Antibody Fv mutations at the BEACH-type PH domain of human Neurobeachin-like protein 2

The binder covers a face of beta strands and the adjoining loops on the BEACH-type PH domain of human Neurobeachin-like protein 2. The strands present tyrosines among charged side chains, and one of the loops is rich in acidic residues. Every structure and binding outcome described here is computed, not measured.

Target sequence: EQREKLVLSAECQLVTVVAVVPGLLEVTTQNVYFYDGSTERVETEEGIGYDFRRPLAQLREVHLRRFNLRRSALELFFIDQANYFLNFPCKVGTTPVSSPSQTPRPQPGPIPPHTQVRNQVYSWLL

Starting Fv: VH: QVQLQESGPGLVKPSQTLSLTCSFSGFSPSDDSLGIGWIRQPSGKGLEWLAHIRYNGIERYNPSLKSRLTISKDTSKNQVSLKITSVTAADTAVYFCAHAFSPFGYFDYWGQGTLVTVSS VL: DIQMTQSTSSLSASVGDRVTITCRASQSIGDDLNWYQQKPGKAVKLLIYYASNLQSGVPSRFSGSGSGTDYTLTISSLQQEDFATYFCQQTYTRKTTFGQGTKLEIK

Modelled complex:
């Protein structure tokens, strides 16, 4: 019996065309979750908020990105062409600059996608 | 071996506050997968989700009821509590607690439920 | 709110039959759809999670399919212990909602 296990939990911002949404990223052995931390934000009539769950098996690509001139973001691409842009804000002077070459495409040999996200986020927090 | 058990007052008068407790076992204290939701079922009717709380304190509420609900945890006692204020006869239901890793996920283990009747 | 509709409130079948229970969402919910079994006096039991994944300990005669707005739970060969009420649930939005249930009765 395989229970879903947490691999990474990190505060982040989901960057959309119209908003920067503070929240919590969780990566597990099965899923990528984003929990919208703007709890006073509108809960839409359509039931569409900024929270999401995506199966980890559907994650195809992880790209390093810049946000506000810092190399502090990841963009996640899924097999249905959905993408999510996640910024991991740094405390002043605490996040090392991460090279885009740490997640080159195509990658030689399989590095599991949740490992890529975990390694990149941890390098920024340390 | 996961077990959940609801406890509640049985009978509550209108306008009072309903308090429910979920006692659980079969999770390690260090288990990051701990999350408990509350679901209710009026007699002969469907299920209605109420609230969910995670090990890390993330709380989610049914927006239709949010002003009346408070969920809390006591990790030292392996308990989660739900309070519903200003109850009416519409709050008469069987109340379940159930485990879910995420408020966006499935409920894989349920308690047997406890009946609460709101009557004068 | 996303409404989950189970168009059949009651369904009769015989042991050995193939049974299909349907659930329709008022908007697209991807694979964020779960199925539950409820018997009187018993705890609710998860059968299928995320549209098609069989929960551990659930017999393989149960299966789920569908995506978008239309979902089915199938019991390939109905057994005596399968009479119960079956609920679908969407978890696409913050306010998770359930179908009203389909009661499966054995002839």
């Amino acid at each position: 019996e395989q229970r879903e296990k947490l691999v990474l939990s990190a505060e982040c911002q989901l960057v959309t065309v119209v908003a920067v949404v503070p929240g919590l990223l969780e990566v597990t052995t099965q899923n990528v979750y984003f929990y919208d931390g703007s709890t006073e934000r509108v809960e839409t009539e359509e039931g569409i908020g900024y929270d999401f769950r995506r199966p980890l098996a559907q994650l195809r690509e992880v790209h390093l990105r810049r946000f506000n001139l810092r190399r502090s973001a990841l963009e996640l691409f899924f097999i249905d062409q959905a993408n999510y842009f996640l910024n991991f804000p740094c405390k002043v002077g605490t996040t090392p600059v991460s090279s885009p070459s740490q997640t080159p495409r195509p990658q030689p040999g399989p590095i599991p996608p949740h490992t890529q996200v975990r390694n990149q986020v941890y390098s920024w927090l340390l | 071996q996961v077990q959940l058990q609801e406890s509640g007052p049985g009978l509550v008068k209108p306008s009072q506050t309903l308090s429910l407790t979920c006692s659980f076992s079969g999770f390690s204290p260090s288990d990051d997968s701990l999350g408990i939701g509350w679901i209710r079922q009026p007699s002969g009717k469907g299920l209605e989700w109420l609230a969910h709380i995670r090990y890390n304190g993330i709380e989610r509420y049914n927006p239709s009821l949010k002003s009346r609900l408070t969920i809390s945890k006591d990790t030292s006692k392996n308990q989660v509590s739900l309070k519903i204020t200003s109850v009416t006869a519409a709050d008469t239901a069987v109340y379940f607690c159930a485990h879910a890793f995420s408020p966006f996920g499935y409920f894989d283990y349920w308690g047997q439920g406890t009946l609460v009747t709101v009557s004068s | 709110d996303i409404q989950m509709t189970q168009s059949t409130s009651s369904l009769s079948a015989s042991v050995g039959d193939r049974v299909t229970i349907t659930c329709r969402a008022s908007q697209s919910i991807g694979d964020d759809l779960n199925w539950y079994q409820q018997k009187p006096g018993k705890a609710v039991k998860l059968l299928i999670y995320y549209a098609s994944n069989l929960q551990s300990g659930v017999p393989s005669r149960f299966s789920g399919s569908g995506s978008g707005t239309d979902y089915t739970l199938t019991i390939s060969s109905l057994q005596q212990e399968d009479f119960a009420t079956y609920f679908c649930q969407q978890t696409y939005t913050r306010k998770t909602t359930f179908g009203q249930g389909t009661k499966l009765e054995i002839k």

The prefixes H: and L: mark the binder's heavy and light chains, and unprefixed residues belong to the target. Numbering is sequential along each chain and follows no antibody scheme.

In the starting model, which is the initial running best, CDR-H3 residues H:F101 to H:F104 lie across E4, T28, Y33, Y35 and D51. In CDR-H2, H:R54 forms a salt bridge with E26, H:I58 rests against Y35 and H:R60 pairs with D51. The light chain surrounds R53 with L:D31, L:D32 and L:Y50, while L:R94 pairs with E43 and D51.

H:R60D + L:R94H, when placed in the running best, leaves predicted binding where it was. Both arginines give up their salt bridges: H:D60 has no stable partner, while L:H94 lies against D51 and hydrogen bonds to R41. New heavy-chain contacts with R3 and L6 may offset the lost charge pairing. The mutations are not kept.

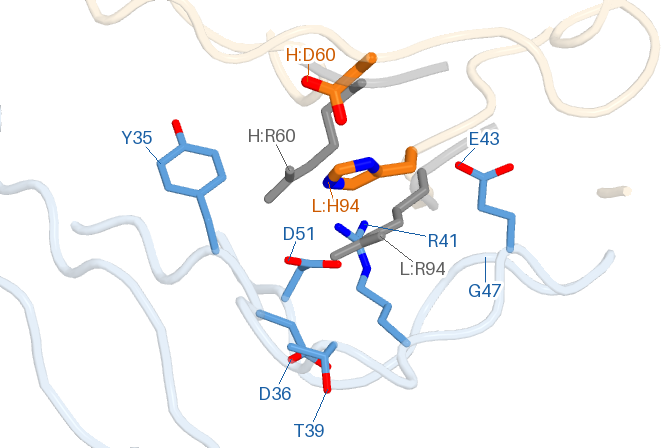
H:R60D + L:R94H is shown near D36, R41, E43 and D51, with old side chains in gray, new ones in orange and target residues in blue. Throughout, dashed lines are the polar contacts of just the one model drawn; the text counts only contacts that most of the models share.

Computed binding for H:D32S + L:D32N is essentially unaltered, so the starting design stays. The serine in CDR-H1 only grazes L6, where the aspartate rested, and the asparagine in CDR-L1 turns a salt bridge with R53 into a hydrogen bond. A neutral group of the same length appears adequate beside this arginine.

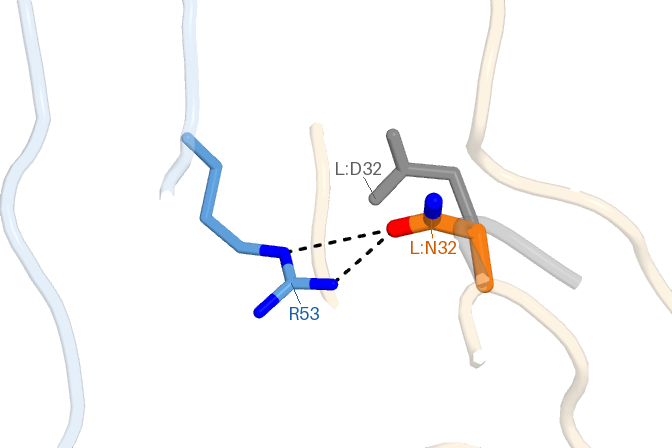
L:D32N is shown with target R53.

The mutant H:Y109N + L:T93Q gives predicted affinity on a par with the running best and is set aside. Neither residue at H:109 holds a target contact, and L:Q93 trades the threonine's contact with G47 for a marginal one with I48. The binder shifts, bringing H:E59 and H:Y61 to R41 without net benefit.

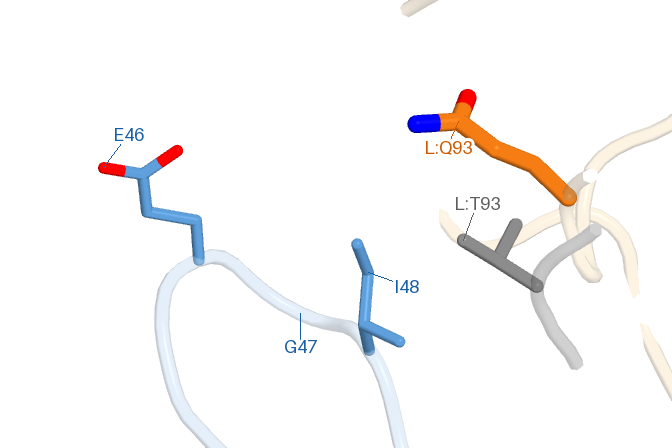
L:T93Q is shown with E46, G47 and I48.

Following H:F101Y + L:Q55E, the target is expected to be bound about as well as by the running best. The tyrosine preserves the ring's contacts with E4, T28 and Y33 and adds a hydrogen bond to E26. L:E55 forms a salt bridge with R3 where the glutamine had no lasting contact, and the pose moves. The added polar bonds may only repay the cost of displacing water, and the pair is not retained.

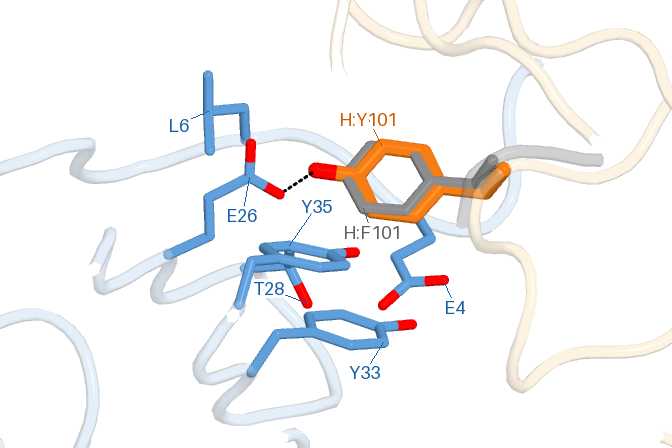
H:F101Y is shown with E4, E26, T28 and Y33.

With H:I58L + L:D32Q included, the binder is predicted to underperform the running best, and both are dropped. Leucine meets Y35 as isoleucine did. L:Q32 still touches R53 but cannot form a salt bridge, and neighboring L:D31 loses its own. Weaker charge pairing around R53 is a plausible cause, although this mutant does not separate the two changes.

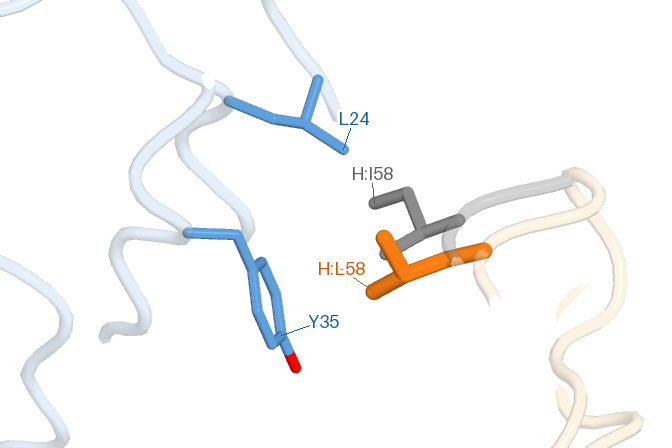
H:I58L is shown with L24 and Y35.

The H:R60H + L:T93E mutant's modelled engagement with the target likely remains steady. Histidine loses the arginine's bonds to D51 and the D36 backbone, while the contact at L:93 moves from G47 to I48. The H:R60 salt bridge again looks dispensable, and the running best is unchanged.

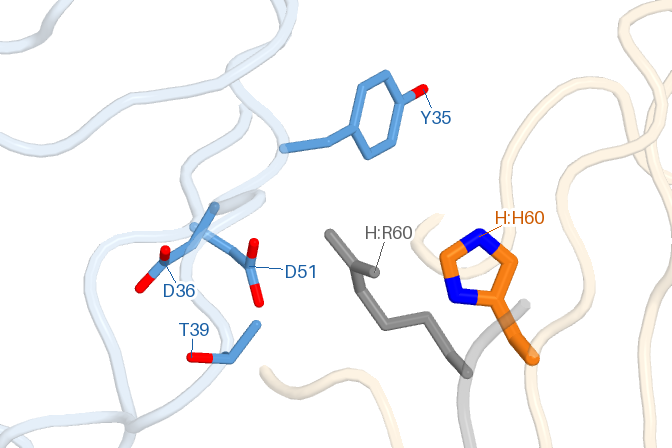
H:R60H is shown with Y35, D36, T39 and D51.

Placing H:S102F + L:Y50E in the running best shifts predicted binding unfavorably. The phenylalanine reaches Y33, Y35 and R53 but lacks the serine's hydrogen bond to Y35, and L:E50 abandons the tyrosine's contact with R53. The binder repositions, separating H:F104 from Y35 and D51 and breaking the L:D31 salt bridge. Either added bulk at H:102 or the missing ring at L:50 could be responsible, and neither mutation is kept.

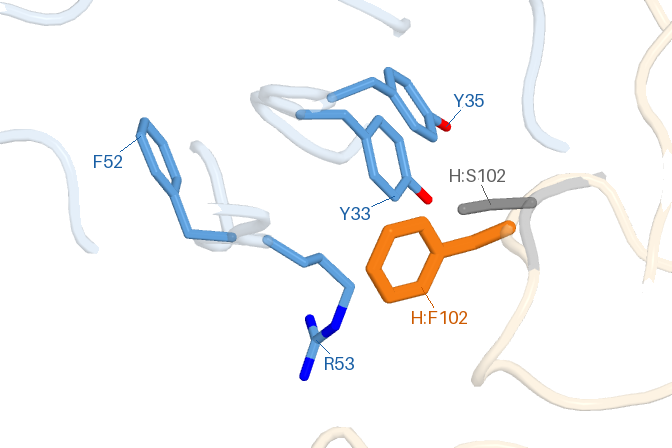
H:S102F is shown with Y33, Y35, F52 and R53.

For H:D32S alone, the computed result is unaltered binding, and it is not adopted. The aspartate's contact with L6 dwindles to a slight brush with L6 and V97, while H:S64 and H:K66 find E45 and E40, respectively. Close contact from H:32 seems to contribute little.

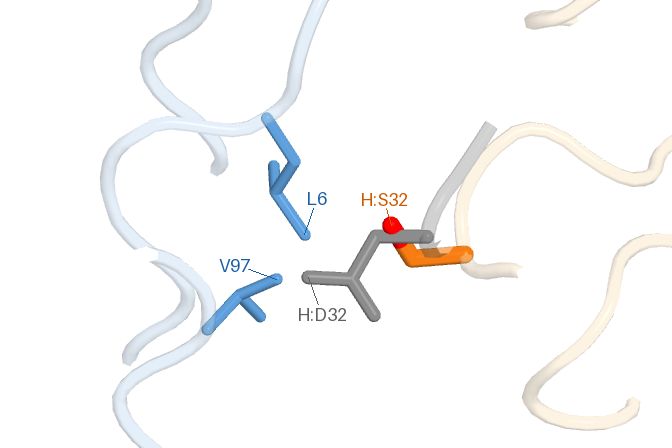
H:D32S is shown with L6 and V97.

The mutant L:Q27L + L:T93Q yields parity in predicted affinity and is not carried forward. L:27 stays at the fringe of the acidic loop, while L:Q93 adds a hydrogen bond to the G47 backbone and extends to I48. In the altered pose H:R60 releases D36 and D51, and H:D32 moves from L6 to V97 and S98, so contacts are redistributed without evident gain.

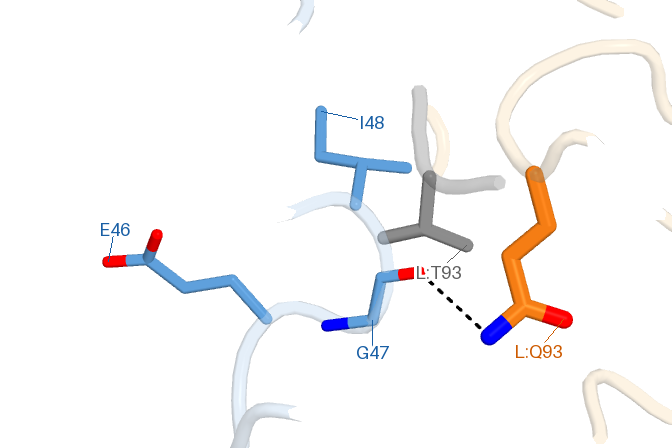
L:T93Q is shown beside the loop residues E46, G47 and I48.

After H:F27W + L:Q27Y, the target is predicted to be held about as well as before. Tryptophan, like phenylalanine, scarcely reaches R3. The tyrosine settles against E46 and I48, where glutamine only skimmed E46, but H:R60 loses its polar bonds and H:F101 leaves Y33. These changes may cancel, and the starting design remains the running best.

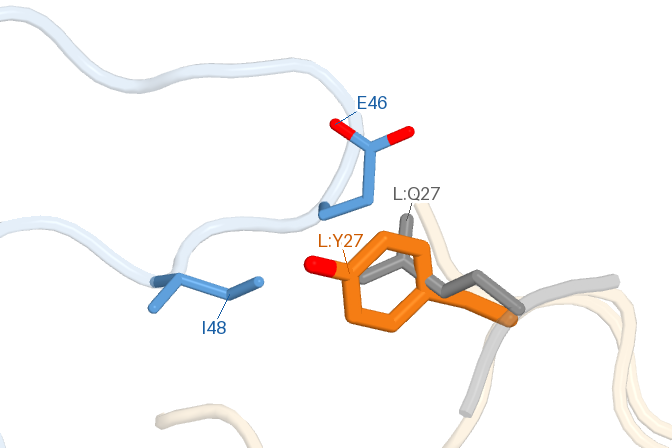
L:Q27Y is shown with E46 and I48.

With H:F104Q included, the binder is expected to outbind the running best, and this mutant takes its place. The phenylalanine lay against Y35 and D51, whereas glutamine hardly contacts D51. Elsewhere H:Y55 meets L6, L:Y92 meets I48, and H:R60 lets go of D36 and D51. The contacts do not readily explain the gain, though the rigid ring may have fitted this site poorly.

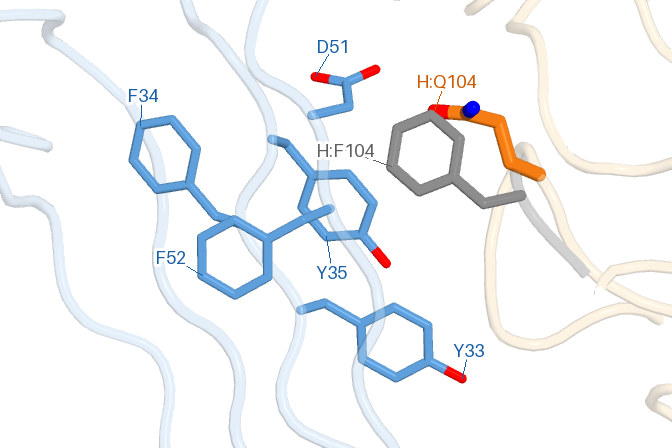
H:F104Q is shown with Y35, D51 and F52.

The H:F101Y + H:G105S mutant's predicted engagement intensifies slightly, and both mutations join H:F104Q in the running best. The tyrosine again hydrogen bonds to E26 while staying against E4, T28 and Y33. The serine lightly touches Y33, where glycine had no steady partner, and could also restrict the loop's flexibility. The small gain cannot be assigned to either mutation.

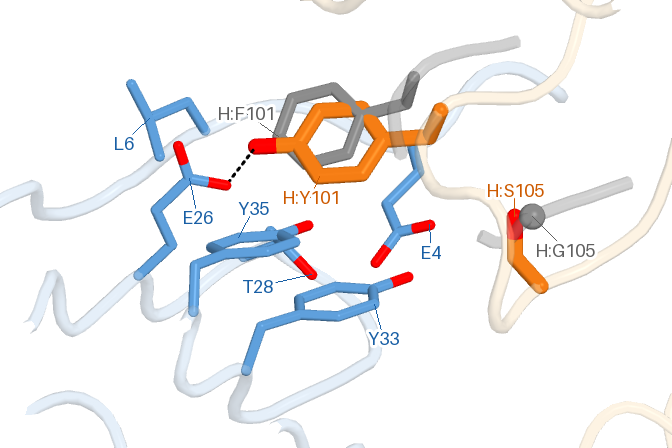
H:F101Y + H:G105S is shown with E4, E26, T28 and Y33.

H:P29A + H:Y101F, introduced into the running best, leaves modelled binding about where it was. H:29 has no stable target contact in either form, and restoring phenylalanine removes the E26 hydrogen bond while preserving the ring's contacts. This suggests that the hydroxyl is not essential. The running best keeps H:P29 and H:Y101.

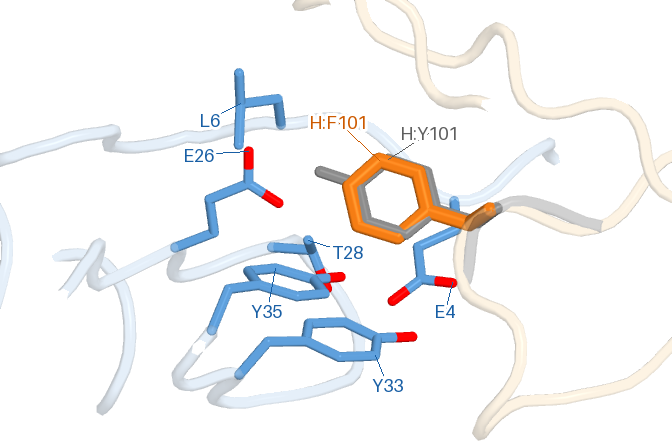
H:Y101F is shown with E4, E26, T28 and Y33.

Computed binding for L:Y50E is far weaker, and the mutation is discarded. The tyrosine lay against R53, but with glutamate the binder cannot be placed reliably, so no new contacts can be read. An aromatic ring offers a broad surface for an arginine side chain, which an opposite charge apparently cannot replace here. This mutation may also account for the earlier loss with H:S102F.

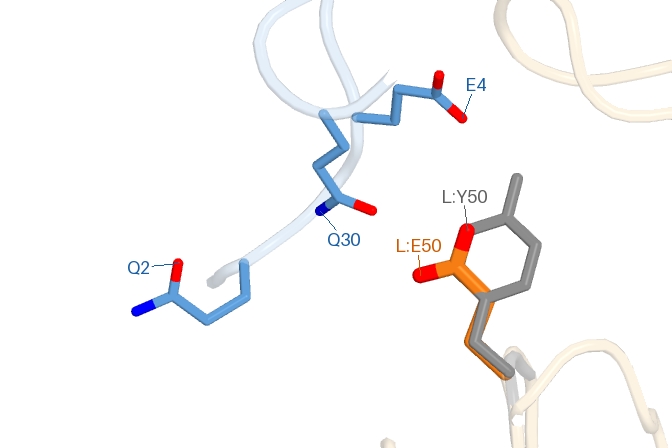
L:Y50E is shown with Q2, E4 and Q30, with the previous binder superimposed on the new pose.

The mutant H:Q104L + H:Y106P gives a predicted affinity gain and becomes the running best. In the preceding design H:Q104 contacts F52 and R53, with a hydrogen bond from its backbone to R53. Leucine loses that bond but spans D51, F52 and R53, while proline gives up the tyrosine's faint contact with Q30. L:T93 and L:R94 also close onto I48. Leucine may suit F52 and the nonpolar parts of its neighbors, and proline may stiffen CDR-H3, but their effects are not separated.

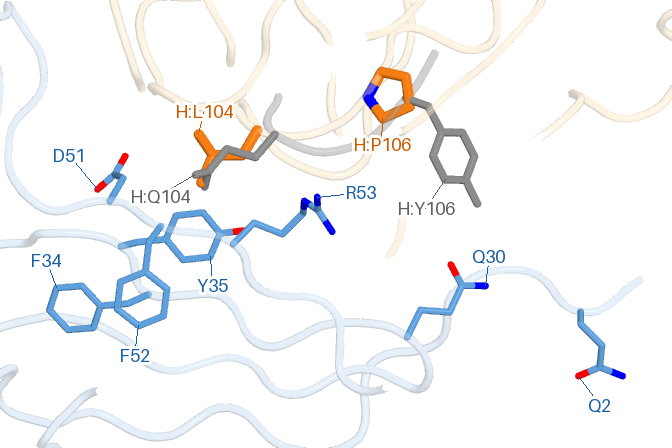
H:Q104L + H:Y106P is shown with Q30, D51, F52 and R53.

Following H:I58L, the target is expected to be bound about equally well, so isoleucine stays. Either isomer covers Y35, and H:S33 gains contact with R3 as H:Y101 loses its bond to E26. This tolerance points toward L:D32Q as the cause of the earlier paired loss, although CDR-H3 now differs.

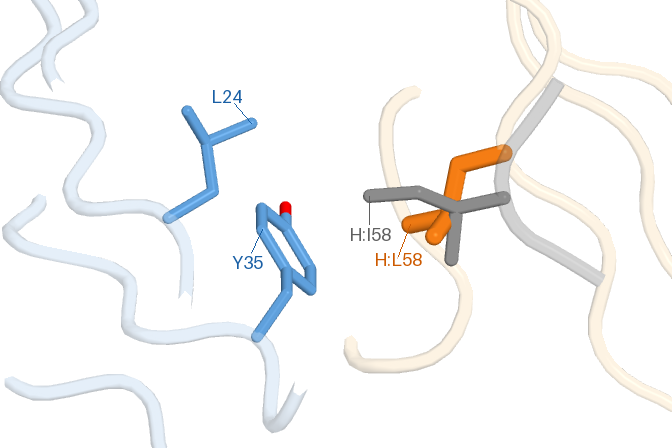
H:I58L is shown beside L24 and Y35.

When H:R54I + H:S102I is included, the binder is predicted to fall far short of the running best, and the pair is rejected. H:I54 loses the salt bridge to E26 and only brushes L24 and Y35. H:I102 stays against Y33 and Y35 but loses the Y35 hydrogen bond and presses on E26, and the pose changes. Covering a carboxylate with a nonpolar group while removing its charged partner is probably costly.

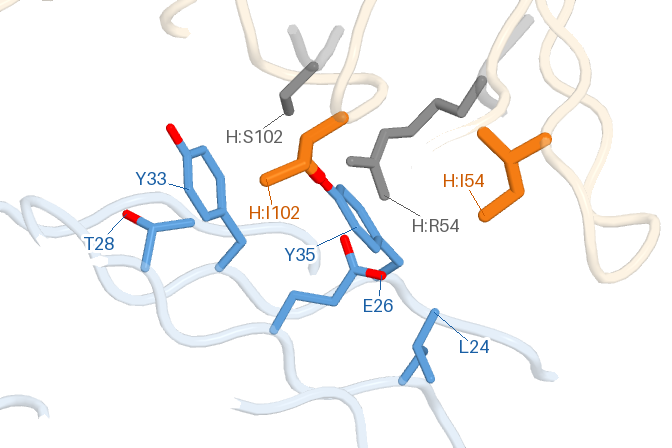
H:R54I + H:S102I is shown with L24, E26, Y33 and Y35.

The H:D32W + H:R54M mutant's computed engagement likely holds steady, and it is not kept. Methionine loses the E26 salt bridge but maintains contact with Y35, while tryptophan extends from L6 to E4 and K5. The salt bridge is therefore not indispensable, although tryptophan may be compensating. The preceding loss may owe more to H:S102I or to the poor reach of H:I54.

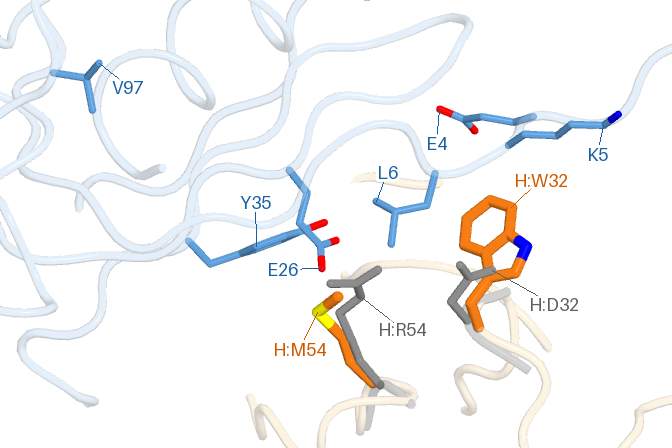
H:D32W + H:R54M is shown with E4, K5, L6, E26 and Y35.

H:D32P, when placed in the running best, makes no appreciable difference to predicted binding and is not retained. Proline rests on L6 as aspartate did, while H:K66 gains a salt bridge with E43 and both L:T93 and L:R94 ease away from I48. H:32 appears to accept widely differing side chains.

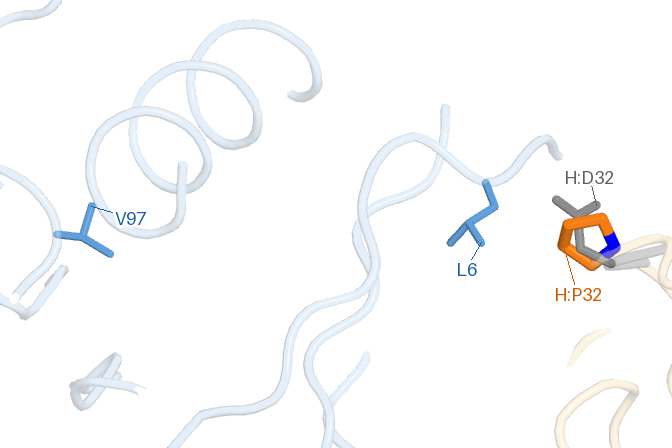
H:D32P is shown with L6 and V97.

The best design overall carries H:F101Y + H:F104L + H:G105S + H:Y106P, all in CDR-H3. It is predicted to bind far better than the starting Fv, and its interface is modelled with confidence.

Final Fv: VH: QVQLQESGPGLVKPSQTLSLTCSFSGFSPSDDSLGIGWIRQPSGKGLEWLAHIRYNGIERYNPSLKSRLTISKDTSKNQVSLKITSVTAADTAVYFCAHAYSPLSPFDYWGQGTLVTVSS VL: DIQMTQSTSSLSASVGDRVTITCRASQSIGDDLNWYQQKPGKAVKLLIYYASNLQSGVPSRFSGSGSGTDYTLTISSLQQEDFATYFCQQTYTRKTTFGQGTKLEIK

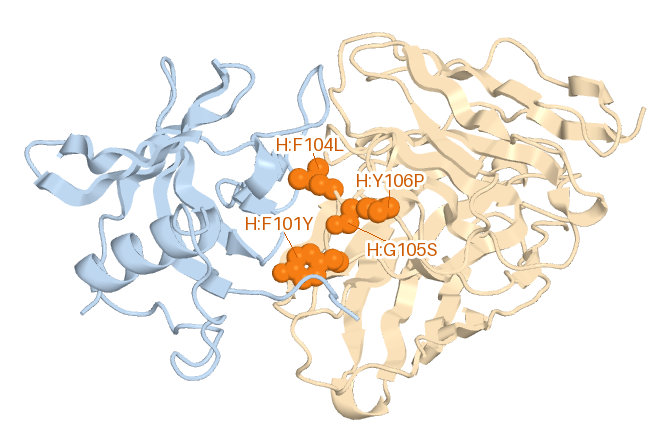
The whole final complex is shown with the target in pale blue, the binder in pale orange and side chains that differ from the start as orange spheres.

The predictions favor a binder that covers Y33 and Y35 while engaging the stretch from D51 to R53. They support an aromatic ring, tyrosine or phenylalanine, at H:101, a small hydrogen-bonding serine at H:102, and isoleucine or leucine at H:58. At H:104 glutamine is preferred to phenylalanine, and leucine does better still when introduced with H:P106 alongside H:S105. H:54 appears to need a long side chain that reaches Y35, with arginine also pairing with E26. Around R53, the models favor tyrosine at L:50 and a short polar residue, aspartate or asparagine, at L:32.

The predictions argue most strongly against glutamate at L:50 and against isoleucines at H:54 and H:102 together. Glutamine at L:32 and phenylalanine at H:102 are also suspect, though each is seen only in a pair. The substitutions tried at H:32, H:60, L:27, L:93 and L:94 leave predicted affinity about level, so extra contacts at these positions seem to offer less than a well-fitted CDR-H3.